# A nanobody against a Chloroflexus nuclease A inhibitor family protein

Target, a nuclease A inhibitor family protein from Chloroflexus (possibly a single domain of it): MAMPEPFSPAATAALAAFNAATGDLRMPSERDHPFIPVILGMITLSPQTVAQALDIPRNTPVSVQSFEHFFAPLTTRQPWHTTDDLPTLVGFAGLRDTLAASLRDPVVYRFGEGTVTVLIIGYLDDGTIAGVQTKVIET

Starting binder, a 113-residue nanobody (VHH): EVQLVESGGGVVQPGGSLRLSCVASRIDVSIVAMAWYRQTPGNQRDWLATIISGGRTFYADSVKGRFTVSRDNAKNTVYLQMNSLRPEDTALYYCRDEVLLYWGQGTLVTVSS

Folding the sequences together gives this model.
Amino acid sequence: MAMPEPFSPAATAALAAFNAATGDLRMPSERDHPFIPVILGMITLSPQTVAQALDIPRNTPVSVQSFEHFFAPLTTRQPWHTTDDLPTLVGFAGLRDTLAASLRDPVVYRFGEGTVTVLIIGYLDDGTIAGVQTKVIET
Amino acid sequence: EVQLVESGGGVVQPGGSLRLSCVASRIDVSIVAMAWYRQTPGNQRDWLATIISGGRTFYADSVKGRFTVSRDNAKNTVYLQMNSLRPEDTALYYCRDEVLLYWGQGTLVTVSS
């Protein structure tokens, strides 16, 4: 009997790429949080279906953000940035570029208030919904 | 397909310690983020701790300093070391694969005098 694999070839490649690109990156907020790869399977891409897959409670506030708008502040050098900030900017640009190369139609879903769960997700070549999740503490 | 089996729950006095185990099958714990949650009757599952593929760990404020998540890749097992236990830690404890979102069946921890 052949042993089933938990990941398709596309999902296996994506997980490896996302593990490498997320590394030690943390989403900046009052309490930094890692970026964690997710493979959601062959679901319809909507806030409702994603919330259900993640067991996010009904009635949780949701908002949608574009992929470009999410990454713009993370990858833009500001006048107050120093040499110590450059590795983080490069890391976010690498994550952005990896996700853009791996995902079709990427979108950002934001769930909750206070501690916001953020999903940056889209379609792999085989139709699997995948990407990364993180959390942001908003004050 | 993926199976996660928790064990190590039991009855302990306040201030005591327990170590929970989560043995994974058909998924490699070294390449996915693994997490612990707990649930009391009538409530949602609360996130407690996560260990990511690189080995770094993250904790909810309610358990930081008392609970430690760790991993043994050779045994394909994730642990939750729980110290300084309190009656409010009484719950059903679950491990979860945060990549494919599979849950274990849970192990009961009761903290009472």

The site on the target includes helix residues Leu15, Asn19, Ala53 and Leu54, a strand running from Ile36 to Leu40, and loop residues such as Phe7, Asp24, Arg26, Arg31, His33, Pro34 and Asp55. The nanobody meets it with its three binding loops, CDR1, CDR2 and CDR3, and a few framework residues. Numbering runs sequentially along each chain and follows no antibody scheme.

Every structure and outcome here is a computational prediction, and none comes from an assay. Each variant makes one replacement in the baseline, the best design up to that point, and is compared with it.

## CDR3 and CDR1 along the target's strand and helices

Q: What does Leu101Asp, in the binder's CDR3, do to the complex?

A: It is predicted to destabilize the complex greatly. Leu101 rests against target Leu40, Ala53 and Leu54, whereas the variant cannot be placed on the target with confidence. Aspartate probably pays heavily for bringing a charge onto this nonpolar patch, which also lies near the negative target Asp55. Leu101 stays.

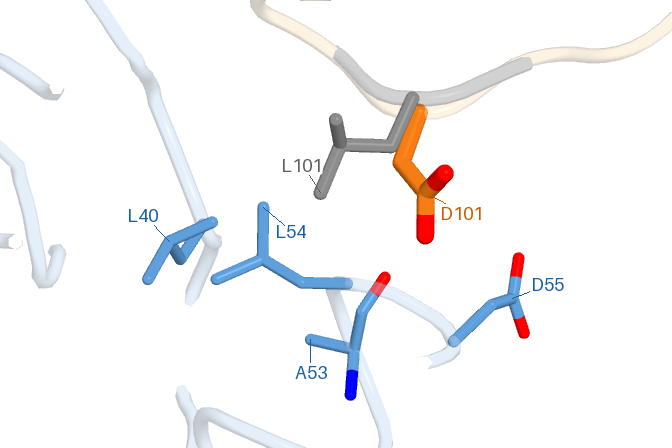
Leu101Asp is laid onto the baseline's pose near target Leu40, Ala53, Leu54 and Asp55, with the old side chain gray, the new one orange and target residues blue. These views use one predicted model apiece and draw its polar contacts as dashes; the description keeps to bonds found in a majority of the models.

Q: How does Leu100Ile, one position earlier in CDR3, compare?

A: Predicted binding is weaker. Leu100 touches target Pro6, Phe7 and Ile39, and isoleucine keeps the proline and phenylalanine but loses Ile39. Binder Ile52 also slips off target Pro34, and binder Leu101 off target Ala53. The two isomers are similarly hydrophobic, so shape is the likely cause: isoleucine branches closer to the backbone. The baseline is unchanged.

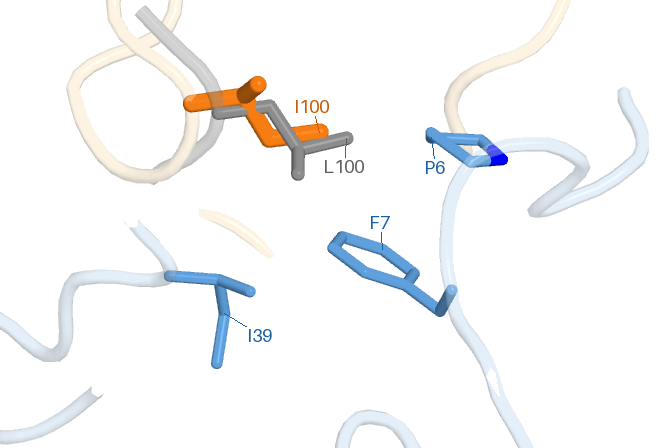
Leu100Ile is shown with target Pro6, Phe7 and Ile39.

Q: What follows from Ala33Val in CDR1?

A: Predicted binding is much weaker. The methyl group of binder Ala33 sits against target Ile36, and with valine no reliable arrangement of the complex emerges. A plausible reading is that the space fits alanine closely and cannot take a branched side chain. Alanine is retained.

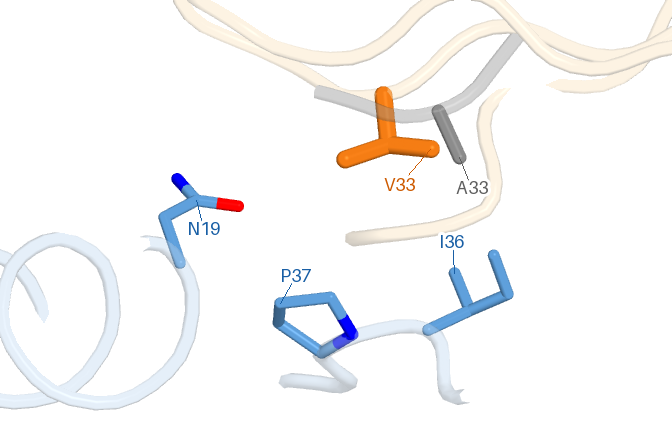
Ala33Val is shown with target Asn19, Ile36 and Pro37.

Q: What is the effect of Arg96Asn, at the start of CDR3?

A: The replacement is predicted to destabilize the complex severely. Arg96 forms a salt bridge with target Asp55, while the variant's position on the target is uncertain. Asparagine is shorter and neutral, so it presumably supplies neither the reach nor the charge for that pairing. Arg96 remains.

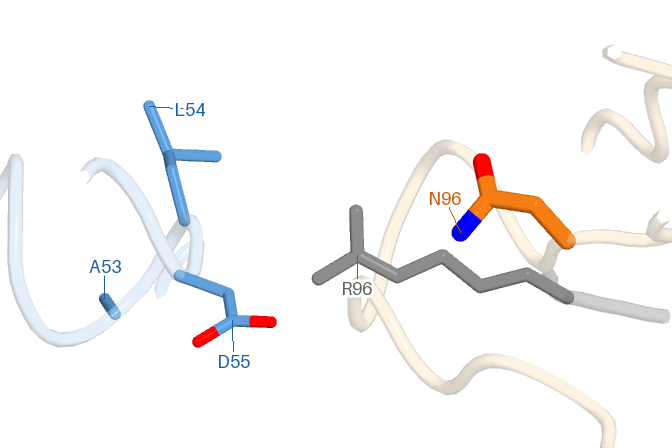
Arg96Asn is shown with target Ala53, Leu54 and Asp55.

## CDR2 beside target Asn19 and Pro34

Q: How does the design fare with Ser53Tyr in CDR2?

A: Predicted binding is stronger. Binder Ser53 makes a hydrogen bond to target Asn19, and tyrosine lies against that residue instead. A broad ring covering the asparagine appears to be worth more than a small hydroxyl's bond, which water can also provide. The baseline now carries Tyr53.

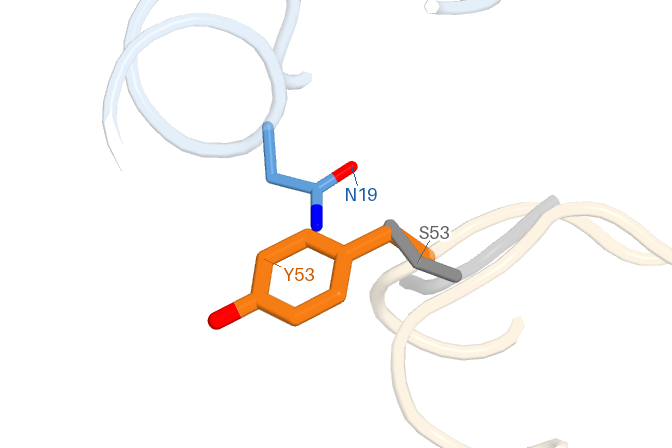
Ser53Tyr is shown with target Asn19.

Q: What happens with Ile52Trp, the adjacent CDR2 position?

A: It is predicted to destabilize the complex by a wide margin. Ile52 nestles against target Pro34 and Ile36. Tryptophan leaves both, touching target Thr22 and Gly23 and forming a hydrogen bond to the backbone of target Phe35. The indole is probably too large for the original spot, and its new contacts seem a poor exchange for a close nonpolar fit. Ile52 is kept.

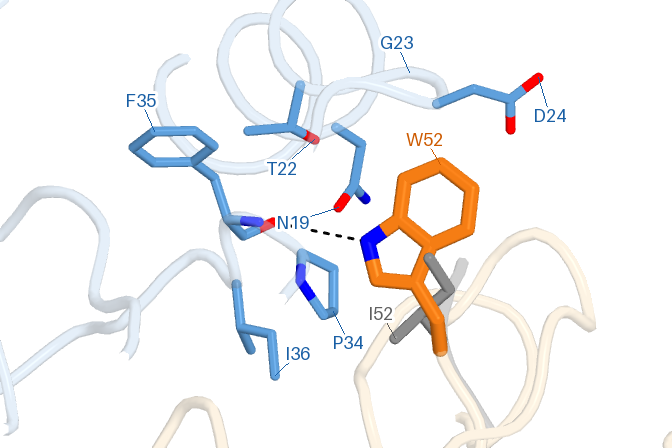
Ile52Trp is shown among target Asn19, Thr22, Gly23, Asp24, Pro34, Phe35 and Ile36.

## The target's strand edge and neighboring loops

Q: What does Val99Thr, in CDR3, change?

A: Predicted binding is about the same. Val99 contacts target Leu15, Pro37, Val38 and Ile39, and its backbone is hydrogen bonded to that of Ile39. Threonine preserves the backbone bond and the Pro37 contact, loses the other packing, and adds a hydrogen bond to the Pro37 backbone. With nearly the shape of valine, it may be trading nonpolar contact for a polar bond of similar value. The baseline keeps Val99.

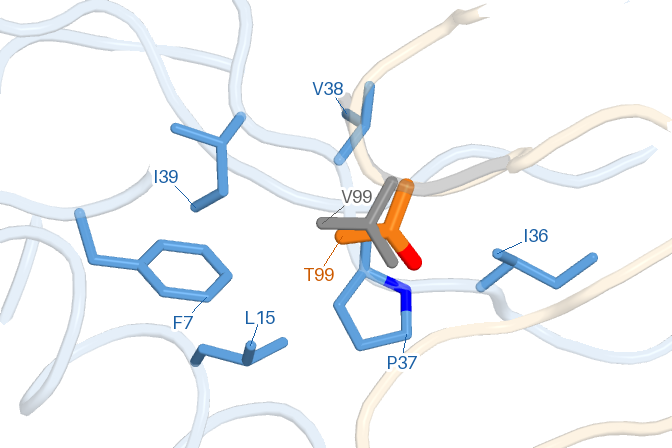
Val99Thr is shown with target Phe7, Leu15 and Ile36 through Ile39.

Q: Where does Arg56Gln, in CDR2, leave the design?

A: Predicted binding is far weaker. Binder Arg56 makes a salt bridge with target Asp24 and also lies against target Arg26, despite their like charges. The glutamine variant yields no dependable model of the complex. Going neutral would remove any repulsion from Arg26, so the result suggests that the attraction to Asp24 matters more. Arg56 stays in place.

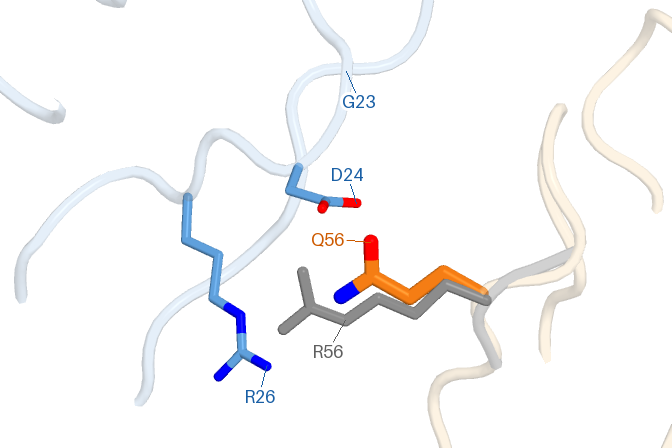
Arg56Gln is laid onto the baseline's pose near target Gly23, Asp24 and Arg26.

Q: What is the outcome of Thr50Tyr, at the start of CDR2?

A: It is predicted to stabilize the complex. Thr50 only grazes target Ile36, while tyrosine extends across target His33, Pro34 and Ile36. In models of the resulting design it also forms a hydrogen bond to His33. The ring probably fills space that threonine leaves empty, and aromatic faces generally suit proline and histidine. Tyr50 joins Tyr53 in the baseline.

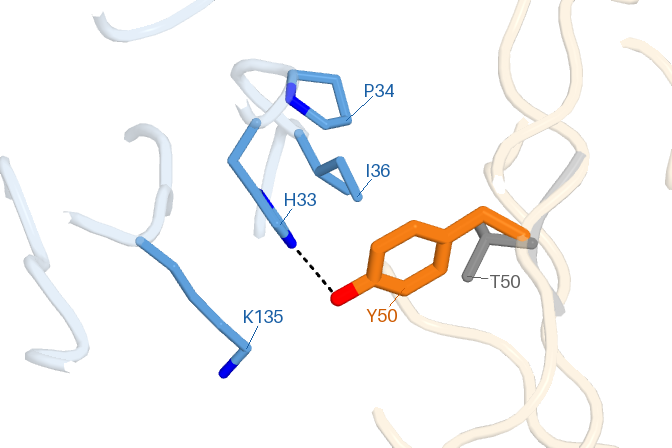
Thr50Tyr is shown with target His33, Pro34, Ile36 and Lys135.

## CDR3 around target Phe7, Leu15 and Ile39

Q: What does Leu100Tyr do in CDR3?

A: Predicted binding is stronger. Like leucine, tyrosine contacts target Phe7 and Ile39, but it exchanges target Pro6 for Leu15. Nearby, binder Val2 gains contact with Phe7 as binder Val99 loses it. The ring seems to span this hydrophobic cluster better than leucine, and it holds the Ile39 contact that isoleucine lost. Tyr100 is carried forward.

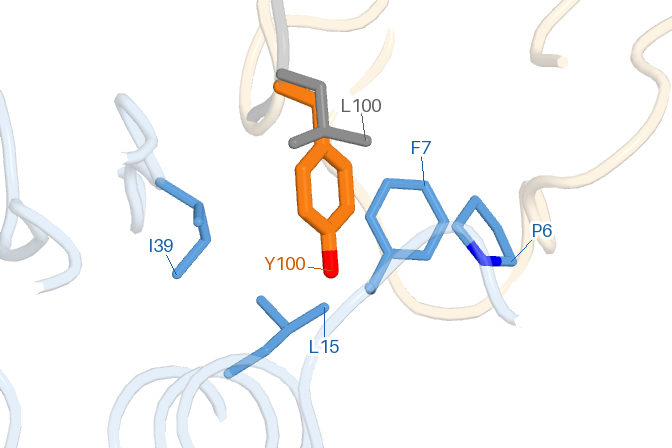
Leu100Tyr is shown with target Pro6, Phe7, Leu15 and Ile39.

Q: And Tyr100Asp, at the same position?

A: This is predicted to destabilize the complex. Aspartate still touches target Phe7 but no longer reaches Leu15 or Ile39. Binder Val32 and Val99 move onto Phe7 as binder Val2 leaves it, and binder Ile27 meets target Pro6. These shifts apparently cannot make up for a short, charged side chain in hydrophobic surroundings. The baseline retains Tyr100.

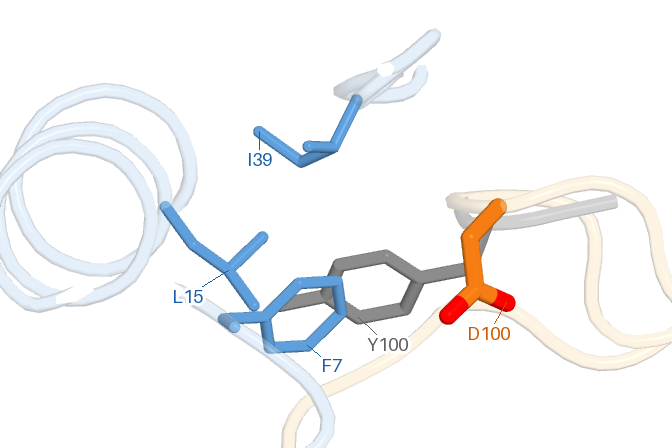
Tyr100Asp is shown with target Phe7, Leu15 and Ile39.

Q: How does Val99Leu, next door in CDR3, turn out?

A: Predicted binding is much weaker. Locally little seems amiss: leucine keeps valine's contacts with target Leu15, Pro37 and Ile39, keeps the backbone bond, and adds target Val38. Elsewhere, binder Arg96 loses its salt bridge to target Asp55, and binder Tyr50 loses both its packing and its hydrogen bond with target His33, which binder Trp47 now touches. The longer side chain may nudge the whole nanobody out of position, which the valine-sized threonine would avoid. Val99 stays.

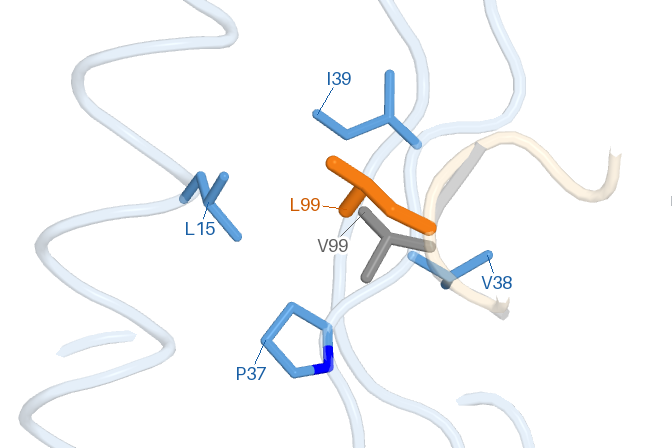
Val99Leu is shown with target Leu15, Pro37, Val38 and Ile39.

## CDR1 and CDR2 from target Leu15 to Pro34

Q: What comes of Ile31Leu in CDR1?

A: Predicted binding is essentially unchanged. Binder Ile31 touches target Leu15 and makes a backbone hydrogen bond to target Asn19. Leucine keeps the bond and gives up the Leu15 contact, which suggests that this piece of packing contributes little. Ile31 remains in the baseline.

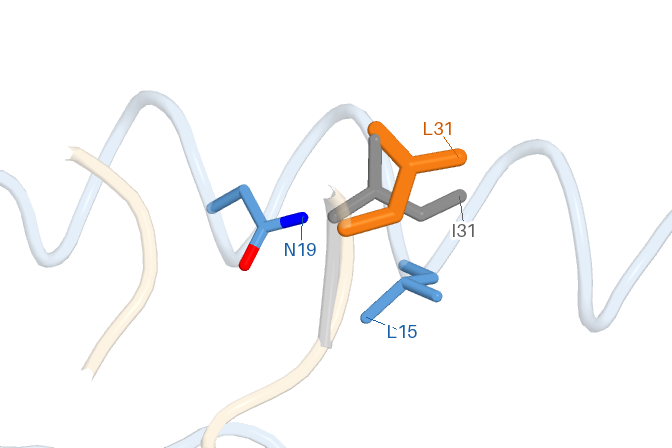
Ile31Leu is shown with target Leu15 and Asn19.

Q: How does Tyr53Gln, in CDR2, affect the complex?

A: It is predicted to destabilize it. Glutamine lies against target Asn19 just as tyrosine does, but binder Tyr50 loses its hydrogen bond to target His33. The local contacts alone do not explain the difference. Since tyrosine also outperforms serine, a broad, rigid ring may be what this position benefits from. Tyr53 is kept.

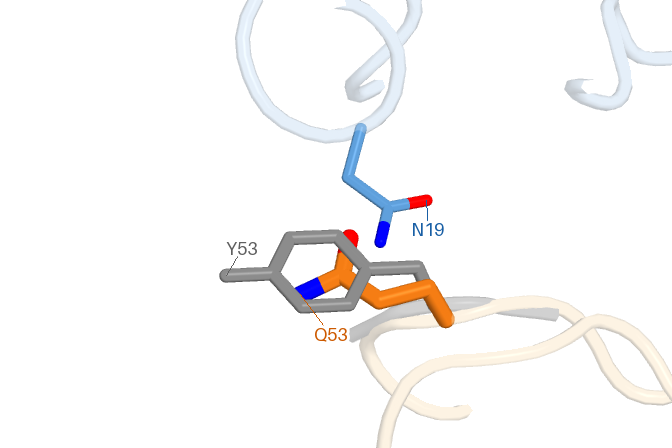
Tyr53Gln is shown with target Asn19.

Q: What is the result of Val32Asp in CDR1?

A: Predicted binding is weaker. Both side chains only brush target Leu15, so direct contact says little. Binder Ile52 comes away from target Pro34 and binder Tyr100 from Leu15, although binder Leu101 picks up target Leu40. Valine may help support the surrounding loops in a way that a charged residue cannot. The baseline holds on to Val32.

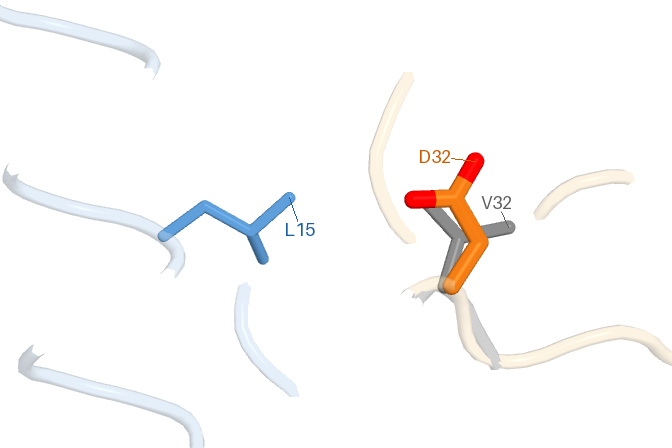
Val32Asp is shown with target Leu15.

Q: What does Phe58Arg, in CDR2, do?

A: The replacement is predicted to destabilize the complex. Phe58 lies against target Arg26 and Pro34. Arginine abandons both, touches target His33, forms a hydrogen bond to the backbone of target Asp32, and comes close to the positive target Arg31. Lost ring packing and charge repulsion probably outweigh the new bond. Phe58 stays.

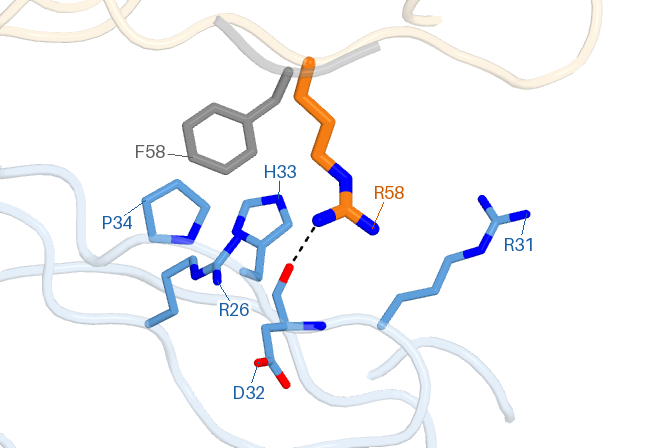
Phe58Arg is shown with target Arg26, Arg31, Asp32, His33 and Pro34.

## The whole interface

The best design overall combines Thr50Tyr, Ser53Tyr and Leu100Tyr. Its predicted binding is much stronger than that of the starting nanobody, and its interface is modelled with confidence.

Final sequence: EVQLVESGGGVVQPGGSLRLSCVASRIDVSIVAMAWYRQTPGNQRDWLAYIIYGGRTFYADSVKGRFTVSRDNAKNTVYLQMNSLRPEDTALYYCRDEVYLYWGQGTLVTVSS

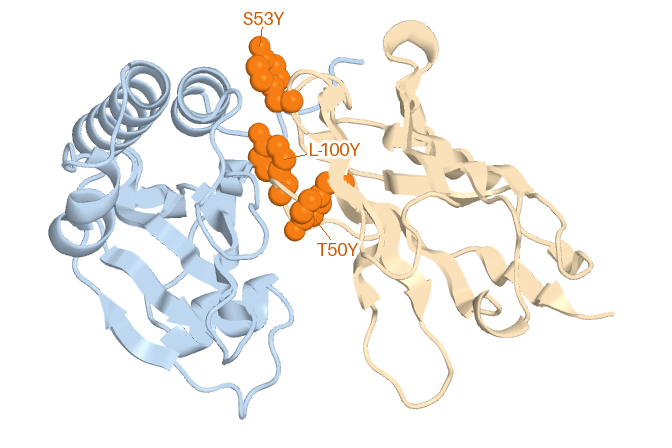
The final complex is shown with the target pale blue, the binder pale orange and the side chains that differ from the start as orange spheres.

## What this target wants from a binder

The predictions favor aromatic side chains where there is target surface to cover: binder Tyr50 over His33, Pro34 and Ile36, Tyr53 against Asn19, Phe58 on Arg26 and Pro34, and Tyr100 across Phe7, Leu15 and Ile39. They also favor binder Leu101 on the nonpolar patch at target Ala53 and Leu54, and binder Arg56 and Arg96 paired with target Asp24 and Asp55.

Other binder positions appear limited by size. Position 33 favors alanine and position 52 isoleucine, both beside target Ile36. Position 99, whose backbone pairs with target Ile39, suits a small branched residue, either valine or threonine. Position 31 accepts isoleucine or leucine about equally.

The predictions argue against extra bulk at binder positions 33, 52 and 99, aspartate at 32, 100 or 101, isoleucine at 100, glutamine at 53, a positive charge at 58, and neutral amides in place of either salt-bridging arginine. They favor a new contact chiefly when it leaves the existing fit across the rest of the interface intact.